Mutational analysis of a nanobody designed against a T9SS type A sorting domain-containing protein

The target is a T9SS type A sorting domain-containing protein from Hymenobacter sp.

Target sequence: MTTIDANGGVTTQTVTFVIPAAPLPVELTALTAQAVQNRDALLTWTTASEVNSAYFDVERSLDGTSYTKIGQVAAKGNSTTSSNYTFTDASVAARANGAVYYRLHQVDRDATASYSPVRTVSFTKVAAVALSLYPNPAQNATTLDVSALPATGTYQVLVLDATGRAVRTVSVGGGQLQTLNLTDLASGTYQVLVTGTLANGDALRQVIRLTKE

Starting nanobody, numbered sequentially rather than by an antibody scheme: QVQLQESGGGLVQTGGSLRLSCKASGRTFSLQLMAWSRQAPGKQREFVASILLSDGRTYYSGSVKGRFTVSRDNAKETVYLQMNDLKPEDSAVYYCAADEIGSGRYGYRYPGYWGRGTQVTVSS

The predicted pose of the binder on its target:
Amino acid sequence: MTTIDANGGVTTQTVTFVIPAAPLPVELTALTAQAVQNRDALLTWTTASEVNSAYFDVERSLDGTSYTKIGQVAAKGNSTTSSNYTFTDASVAARANGAVYYRLHQVDRDATASYSPVRTVSFTKVAAVALSLYPNPAQNATTLDVSALPATGTYQVLVLDATGRAVRTVSVGGGQLQTLNLTDLASGTYQVLVTGTLANGDALRQVIRLTKE
Amino acid sequence: QVQLQESGGGLVQTGGSLRLSCKASGRTFSLQLMAWSRQAPGKQREFVASILLSDGRTYYSGSVKGRFTVSRDNAKETVYLQMNDLKPEDSAVYYCAADEIGSGRYGYRYPGYWGRGTQVTVSS
Repeated sequence: MTTIDANGGVTTQTVTFVIPAAPLPVELTALTAQAVQNRDALLTWTTASEVNSAYFDVERSLDGTSYTKIGQVAAKGNSTTSSNYTFTDASVAARANGAVYYRLHQVDRDATASYSPVRTVSFTKVAAVALSLYPNPAQNATTLDVSALPATGTYQVLVLDATGRAVRTVSVGGGQLQTLNLTDLASGTYQVLVTGTLANGDALRQVIRLTKE
Repeated sequence: QVQLQESGGGLVQTGGSLRLSCKASGRTFSLQLMAWSRQAPGKQREFVASILLSDGRTYYSGSVKGRFTVSRDNAKETVYLQMNDLKPEDSAVYYCAADEIGSGRYGYRYPGYWGRGTQVTVSS
């Protein structure tokens, strides 16, 4: 026997390996991904039928090219009717710089696999929050304007003296004006530290210089 | 990448037993499923058995259920196929396969990683 295939394939004593090119993905009829509360991503998908399916891996990319597995959803296995699936990627907006990319890695019981199309979820980026304190310089009171912060949030306000010691601590709801009483503070320079969590999960930490006269 | 090496095939009489092994090497830490398939001459490749490495859940084809058992070692790098009550129709090349990670793209169906196979021949 002497035949050599022009494609570099099998001779008569064959290295029997089977690496079949699989046909196009089958039976995944809908995949959607959508933002929920500008915080989470909800994925839903439907199969028209399933044969020997094992699971779906949910894969996420924050940059559009590098994907990681974030969860696994068990498949029905065998079905001649449609099946519906969901997966929630909680709090992903805090990790995203705008857009998040999802795909499914469908794996069958014999280890054959396919990928779904990519779906994109966009989150609104919260603008940098401008906090203000007026009057500044202040005499016996000043107002911390947190009206730009989400009304659903709660924020901690610390008034720090020159040594970094907290001389006031106040909890304030977003969307409000908060009066700070300075009557019993010595004249001097203070720092007003505002911390908390924004609606998209990002940390807020801002410092405003306060002068008491 | 992952490499798979089967062993344990051979010639056995009807009613006999064999144990196949498949050792995974390379980037094995993210493998989630390992499977056995077989192909007899002139027939399509068919699924035999598989095991989820995370929780040990097993799947079997109807033709082997009750006769074959798939299992794994503690390190989850070796999967076994215990084949009992062998019949001539079990004669085939048995392939080990594992799930593929990372480089797939839409429009293709990939078989996963595959070994070279091991021959099982069941004589009358």

All structures and binding outcomes here are predictions, untested by experiment.

1. Combining p.Ser50Gly with p.Tyr108Trp makes predicted binding weaker than that of the starting template. Binder Ser50, in CDR2, hydrogen-bonds to the backbone of target Arg109, while binder Tyr108, in CDR3, skims target Ala113 to Tyr115. The variant cannot be placed reliably. Losing the serine hydroxyl may contribute, but neither mutation is isolated.

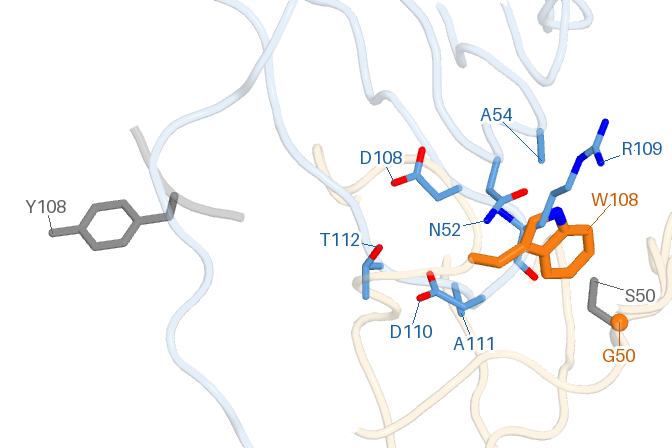
Mutations p.Ser50Gly and p.Tyr108Trp on the template pose near target Arg109 and Asp110, with old side chains gray, new ones orange and target residues blue. Each close-up shows one of several predicted models, with close polar atoms joined by dashes; the description keeps to bonds found in a majority of the models.

2. With p.Tyr108Phe, computed binding goes down. Removing just the hydroxyl leaves the binding mode uncertain, which the tyrosine's marginal contact with target Ala113, Ser114 and Tyr115 does not explain.

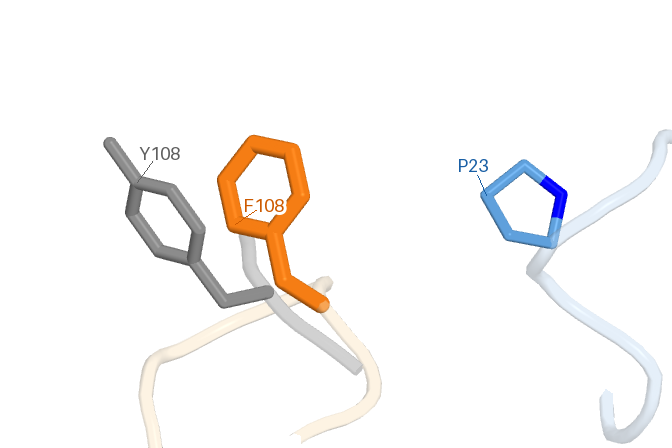
Mutation p.Tyr108Phe, shown with target Pro23.

3. The CDR3 mutation p.Arg105Glu brings a predicted gain and enters the template. Both side chains only graze target Tyr115, but binder Ile101 now rests against target Lys69. The charge reversal may therefore act indirectly, through the way the loop sits.

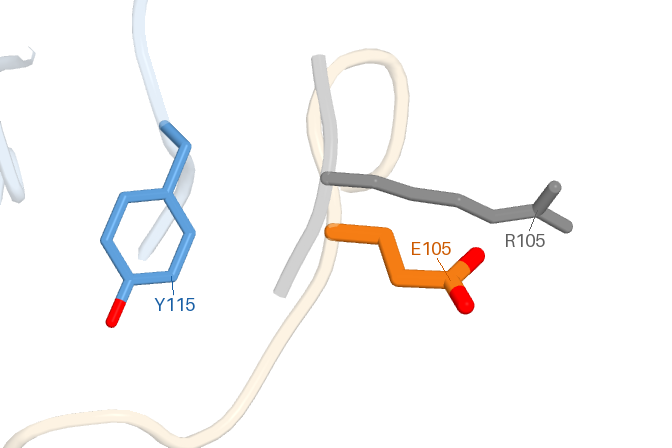
Mutation p.Arg105Glu beside target Tyr115.

4. The p.Gly104Leu variant underperforms in silico. Where this CDR3 glycine brushes target Tyr115, leucine packs against both Ala113 and Tyr115, and binder Arg109 gains contact with target Ser114. The extra packing may fail to repay the loss of glycine's backbone freedom.

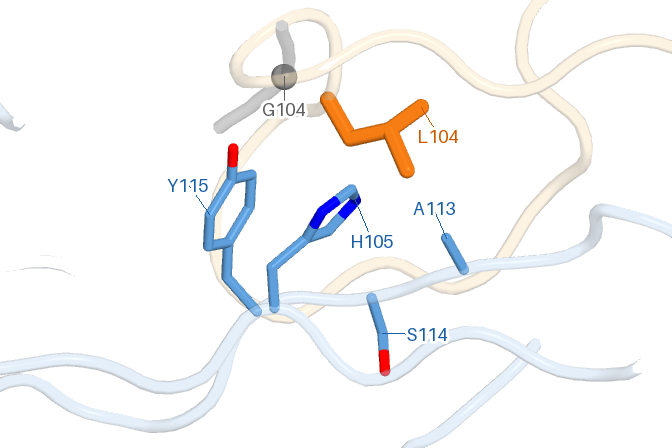
Mutation p.Gly104Leu with target Ala113, Ser114 and Tyr115.

5. In CDR3, p.Tyr110Phe is predicted to be harmless but offers no advantage, so the template keeps tyrosine. Either residue forms a main-chain hydrogen bond with the backbone of target Ala113, an interaction that needs no ring hydroxyl.

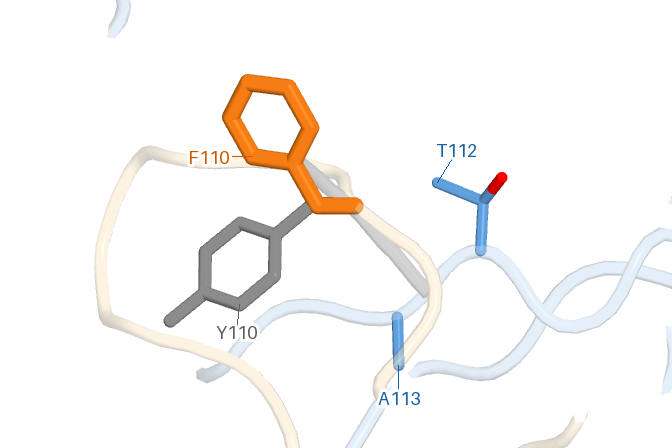
Mutation p.Tyr110Phe near target Thr112 and Ala113, with the template superposed on the new pose.

6. Predicted binding is much weaker with p.Arg57Pro in CDR2. The arginine makes little contact with target Ala74, yet no dependable complex emerges once it is replaced. Proline restricts the backbone and lacks an amide hydrogen, so it may distort the loop.

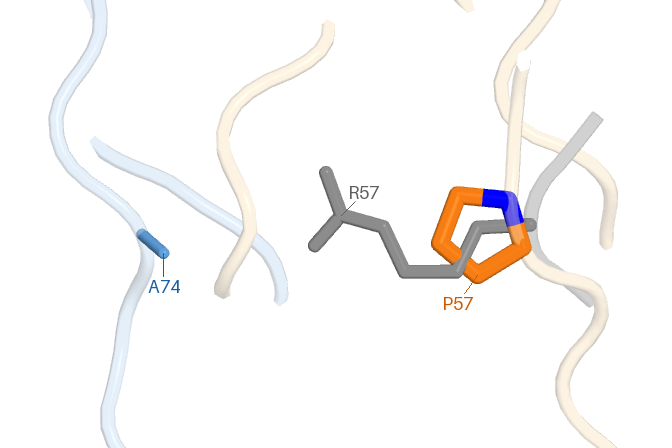
Mutation p.Arg57Pro on the template pose beside target Ala74.

7. The CDR3 variant p.Asp99Leu outperforms the template in silico and replaces it. Aspartate hydrogen-bonds to target Tyr55 and His105, but lies near the like-charged Asp57 and against nonpolar Val107 and Ala111. Leucine gives up those bonds and packs against target Val107, Ala111 and Ala113, probably relieving repulsion while matching a hydrophobic patch. The nanobody also shifts: its Phe47 meets target Asn52, its Arg57 hydrogen-bonds to target Gln72, and its Ser103 backbone bonds to target His105. Binder Gln32 and Ile101 both release target Lys69.

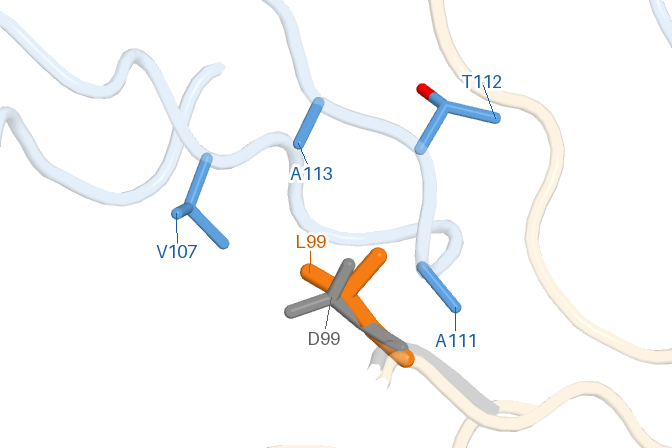
Mutation p.Asp99Leu among target Val107, Ala111 and Ala113, with the template superposed on the new pose.

8. When p.Leu52Ala accompanies p.Tyr106Phe, computed binding goes up, and both are carried forward. In CDR2, the shorter alanine largely withdraws from target Tyr55. In CDR3, the ring stays against target Ser116 and Pro117 while trading Leu24 for Tyr115. A less polar ring may suit that surface, although either mutation could account for the gain.

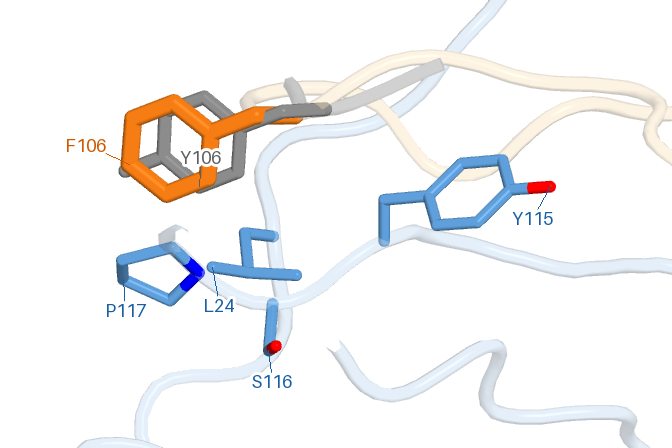
Mutation p.Tyr106Phe with target Leu24, Tyr115, Ser116 and Pro117.

9. Introducing p.Gln32Phe into CDR1 causes a large predicted loss. Glutamine hydrogen-bonds to target Tyr55, whereas the variant has no well-defined placement. Phenylalanine's side chain cannot form that bond and may be too bulky here.

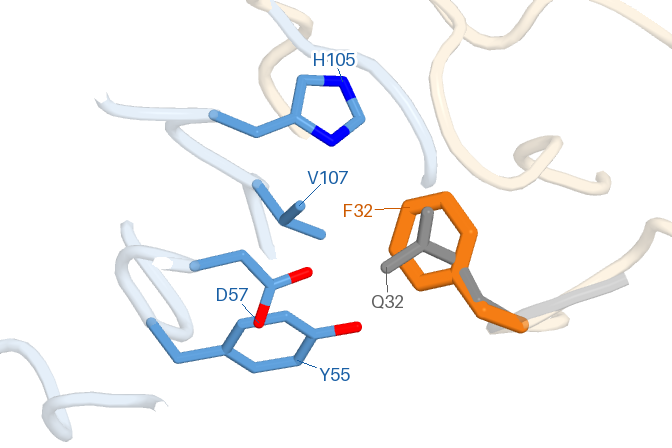
Mutation p.Gln32Phe on the template pose near target Tyr55 and Asp57.

10. The CDR3 mutation p.Gly102Ile is predicted to be very harmful. Glycine lightly contacts target His105 and Tyr115. Isoleucine gains a backbone hydrogen bond to Tyr115, but the nanobody moves, separating its Phe47 from target Asn52 and breaking the bond from its Ser103 to target His105. A branched side chain seems to fit only at the expense of other contacts.

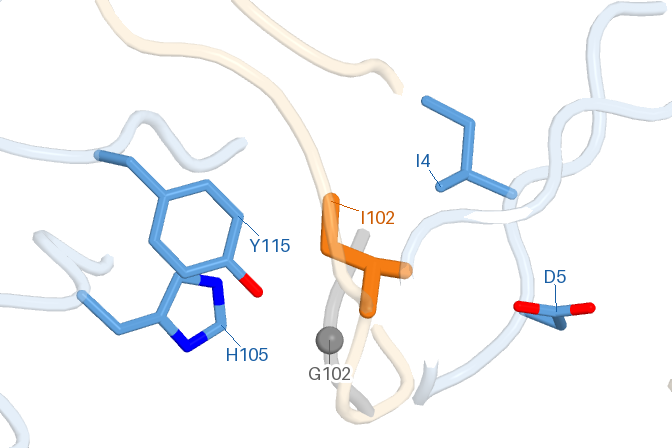
Mutation p.Gly102Ile near target His105 and Tyr115.

11. With p.Ala98Met, computed binding goes down sharply. This CDR3 alanine only just reaches target Ala111, and the methionine variant lacks a trustworthy pose. There may be too little room for a long side chain, though the contacts do not establish this.

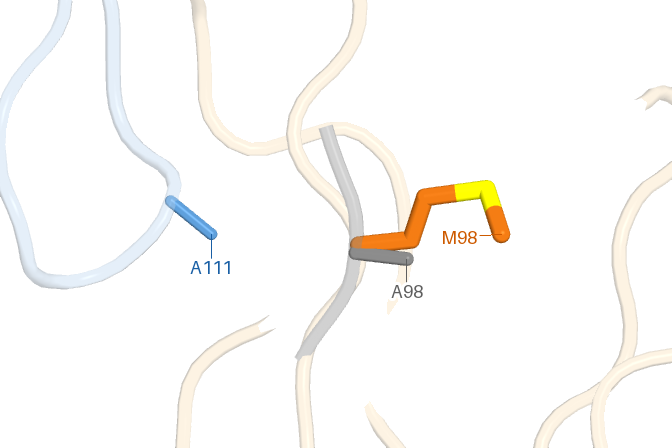
Mutation p.Ala98Met on the template pose beside target Ala111.

12. The p.Arg109Ile variant underperforms badly in silico. Binder Arg109, in CDR3, forms salt bridges with target Asp108 and Asp110, hydrogen-bonds to Thr112, and packs against Ala22 and Thr112. Isoleucine offers neither charge nor side-chain hydrogen bonding, which probably explains why no reliable complex is modelled.

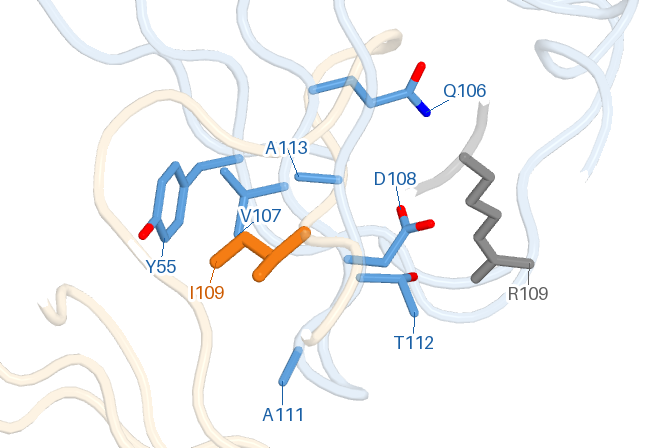
Mutation p.Arg109Ile on the template pose near target Asp108 and Thr112.

13. At the same position, p.Arg109Phe makes predicted binding far weaker. The binding mode is again unresolved. Neither an aliphatic nor an aromatic replacement serves, suggesting that target Asp108 and Asp110 call for a positive partner rather than bulk alone.

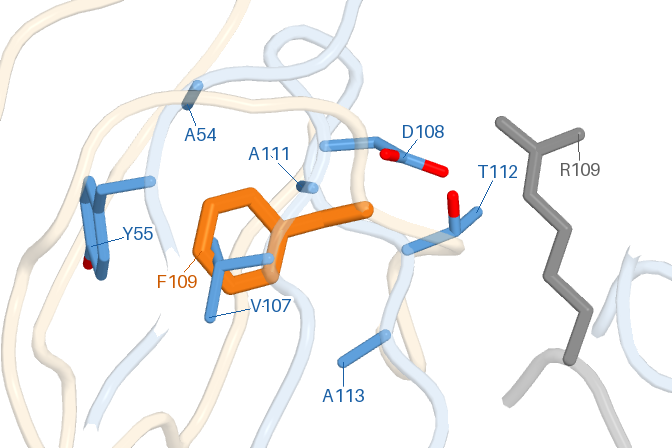
Mutation p.Arg109Phe on the template pose near target Asp108 and Thr112.

14. Pairing p.Gln32Ser with p.Tyr110Gly produces a large predicted loss. Serine bonds to target Tyr55 through both backbone and side chain, but glycine loses the main-chain bond to target Ala113 and only skims Ala111 and Thr112. In the shifted pose, binder Arg109 takes over the Ala113 bond and loses its salt bridge to target Asp108. Binder Ser103 switches from target His105 to Tyr115, binder Pro111 meets target Ala111, and binder Phe47 leaves target Asn52. Slippage of CDR3 may be the cost, but it cannot be assigned to one mutation.

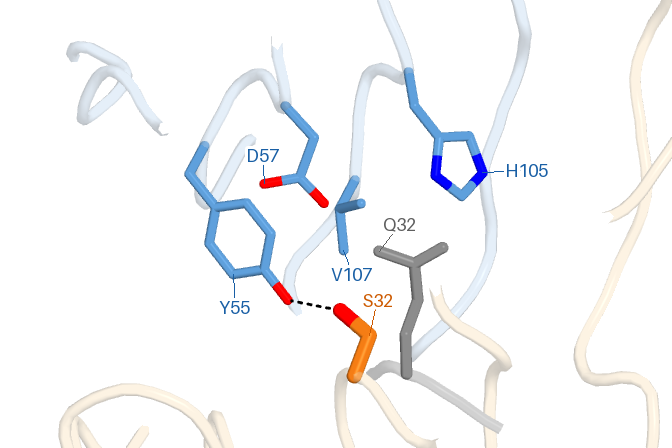
Mutation p.Gln32Ser with target Tyr55, Asp57 and His105.

15. Together, p.Gln32Thr and p.Ala35His in CDR1 are predicted to be very harmful. In the template, Gln32 bonds to target Tyr55 and Ala35 sits against target Asp110, but the variant finds no convincing placement. Histidine may crowd the aspartate, although this pair alone cannot show that.

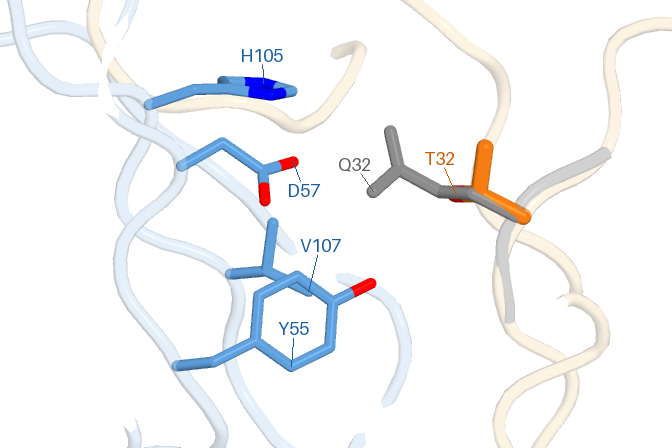
Mutation p.Gln32Thr from the double variant, on the template pose near target Tyr55 and Asp57.

16. With p.Gln32Thr alone, predicted binding is weaker. Threonine bonds to target Tyr55 through backbone and side chain. Binder Leu33 gains packing with target Tyr55 and Val107, and binder Leu99 with target Thr112, but binder Phe47 loses target Asn52. Bonding to Tyr55 thus seems insufficient, and glutamine's reach may matter. The milder loss than in variant 15 suggests that p.Ala35His adds harm there.

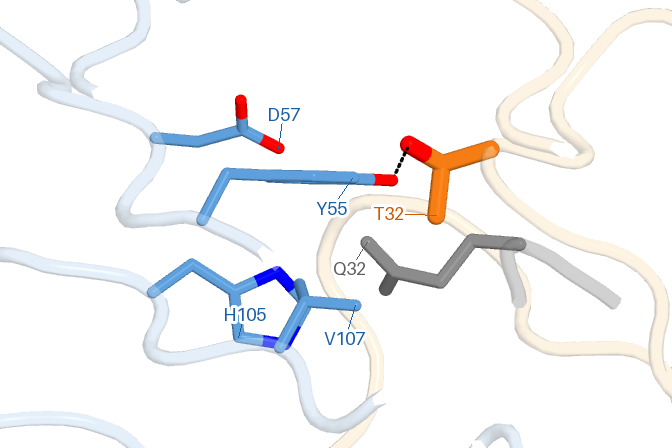
Mutation p.Gln32Thr alone, with target Tyr55 and Val107.

17. The CDR3 pair p.Tyr110His and p.Pro111Ile sends computed binding steeply down. Binder Tyr110 pairs with the backbone of target Ala113, while binder Pro111 grazes target Ala111 and Thr112. The variant's position is uncertain. The proline may brace the loop for backbone pairing, but the two effects are not separated.

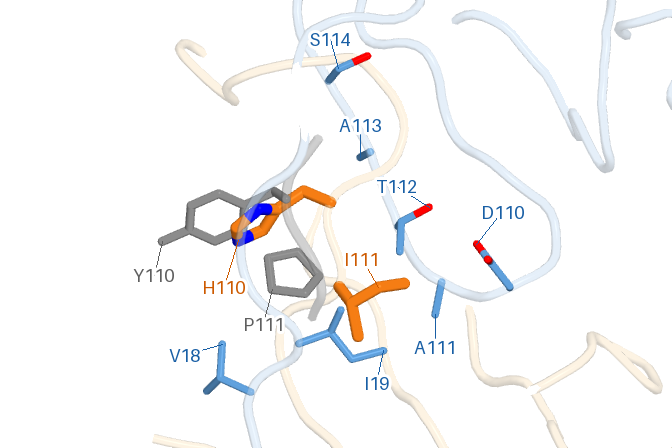
Mutations p.Tyr110His and p.Pro111Ile on the template pose near target Ala111, Thr112 and Ala113.

18. A variant carrying p.Ala35Asn and p.Tyr108Phe greatly underperforms in silico. Binder Ala35 abuts target Asp110, binder Tyr108 brushes target Ala113 and Ser114, and no credible pose survives their replacement. Asparagine may be too large, but p.Tyr108Phe is itself unfavorable on the starting template, so both could contribute.

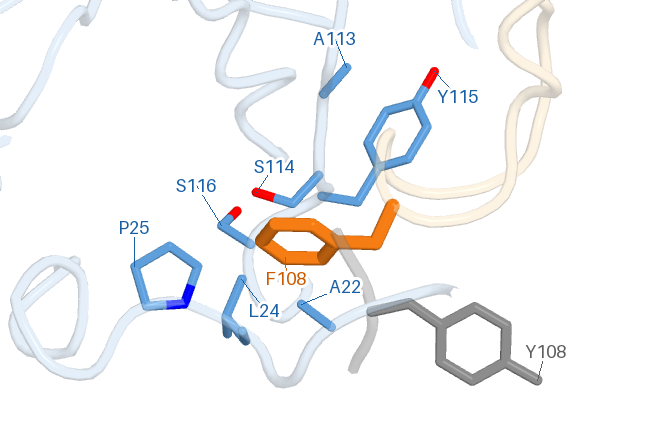
Mutation p.Tyr108Phe on the template pose near target Ala113, Ser114 and Tyr115.

The best design is variant 8, which carries p.Leu52Ala, p.Asp99Leu, p.Arg105Glu and p.Tyr106Phe. Its interface is modelled with confidence, and its predicted binding is far stronger than that of the starting nanobody.

Final sequence: QVQLQESGGGLVQTGGSLRLSCKASGRTFSLQLMAWSRQAPGKQREFVASIALSDGRTYYSGSVKGRFTVSRDNAKETVYLQMNDLKPEDSAVYYCAALEIGSGEFGYRYPGYWGRGTQVTVSS

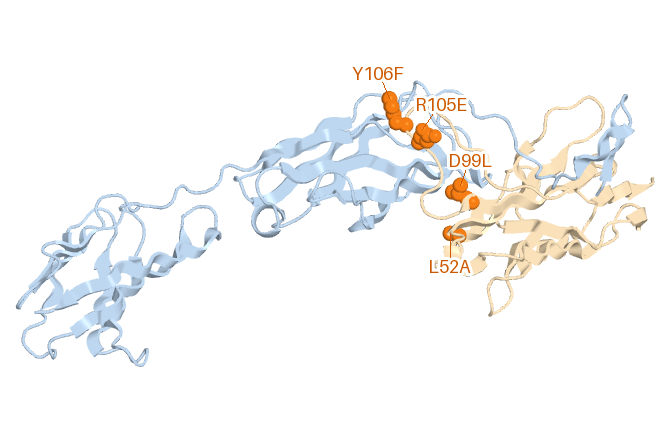
The final complex, with the target pale blue, the binder pale orange and the mutated side chains as orange spheres.

Against this target, the predictions favor a CDR3 that matches both charged and nonpolar surfaces. Binder position 109 prefers arginine opposite target Asp108 and Asp110, and position 99 prefers leucine to an acid against target Val107, Ala111 and Ala113. Binder Phe106 covers target Tyr115 to Pro117, and either tyrosine or phenylalanine at binder position 110 supports backbone pairing with target Ala113. Glutamate is favored over arginine at binder position 105, despite little direct contact. Outside CDR3, binder Gln32, Ser50 and Arg57 supply hydrogen bonds to target Tyr55, Arg109 and Gln72, respectively, while binder Leu33, Ala35, Phe47 and Tyr59 add packing.

Within the binder, the predictions argue against hydrophobic replacements for Arg109, bulky residues at Ala98, Gly102 or Gly104, proline at position 57, replacing Gln32 or Tyr108, and probably enlarging Ala35. Added contacts do not ensure stronger predicted binding, and a residue that hardly meets the target may still be difficult to replace.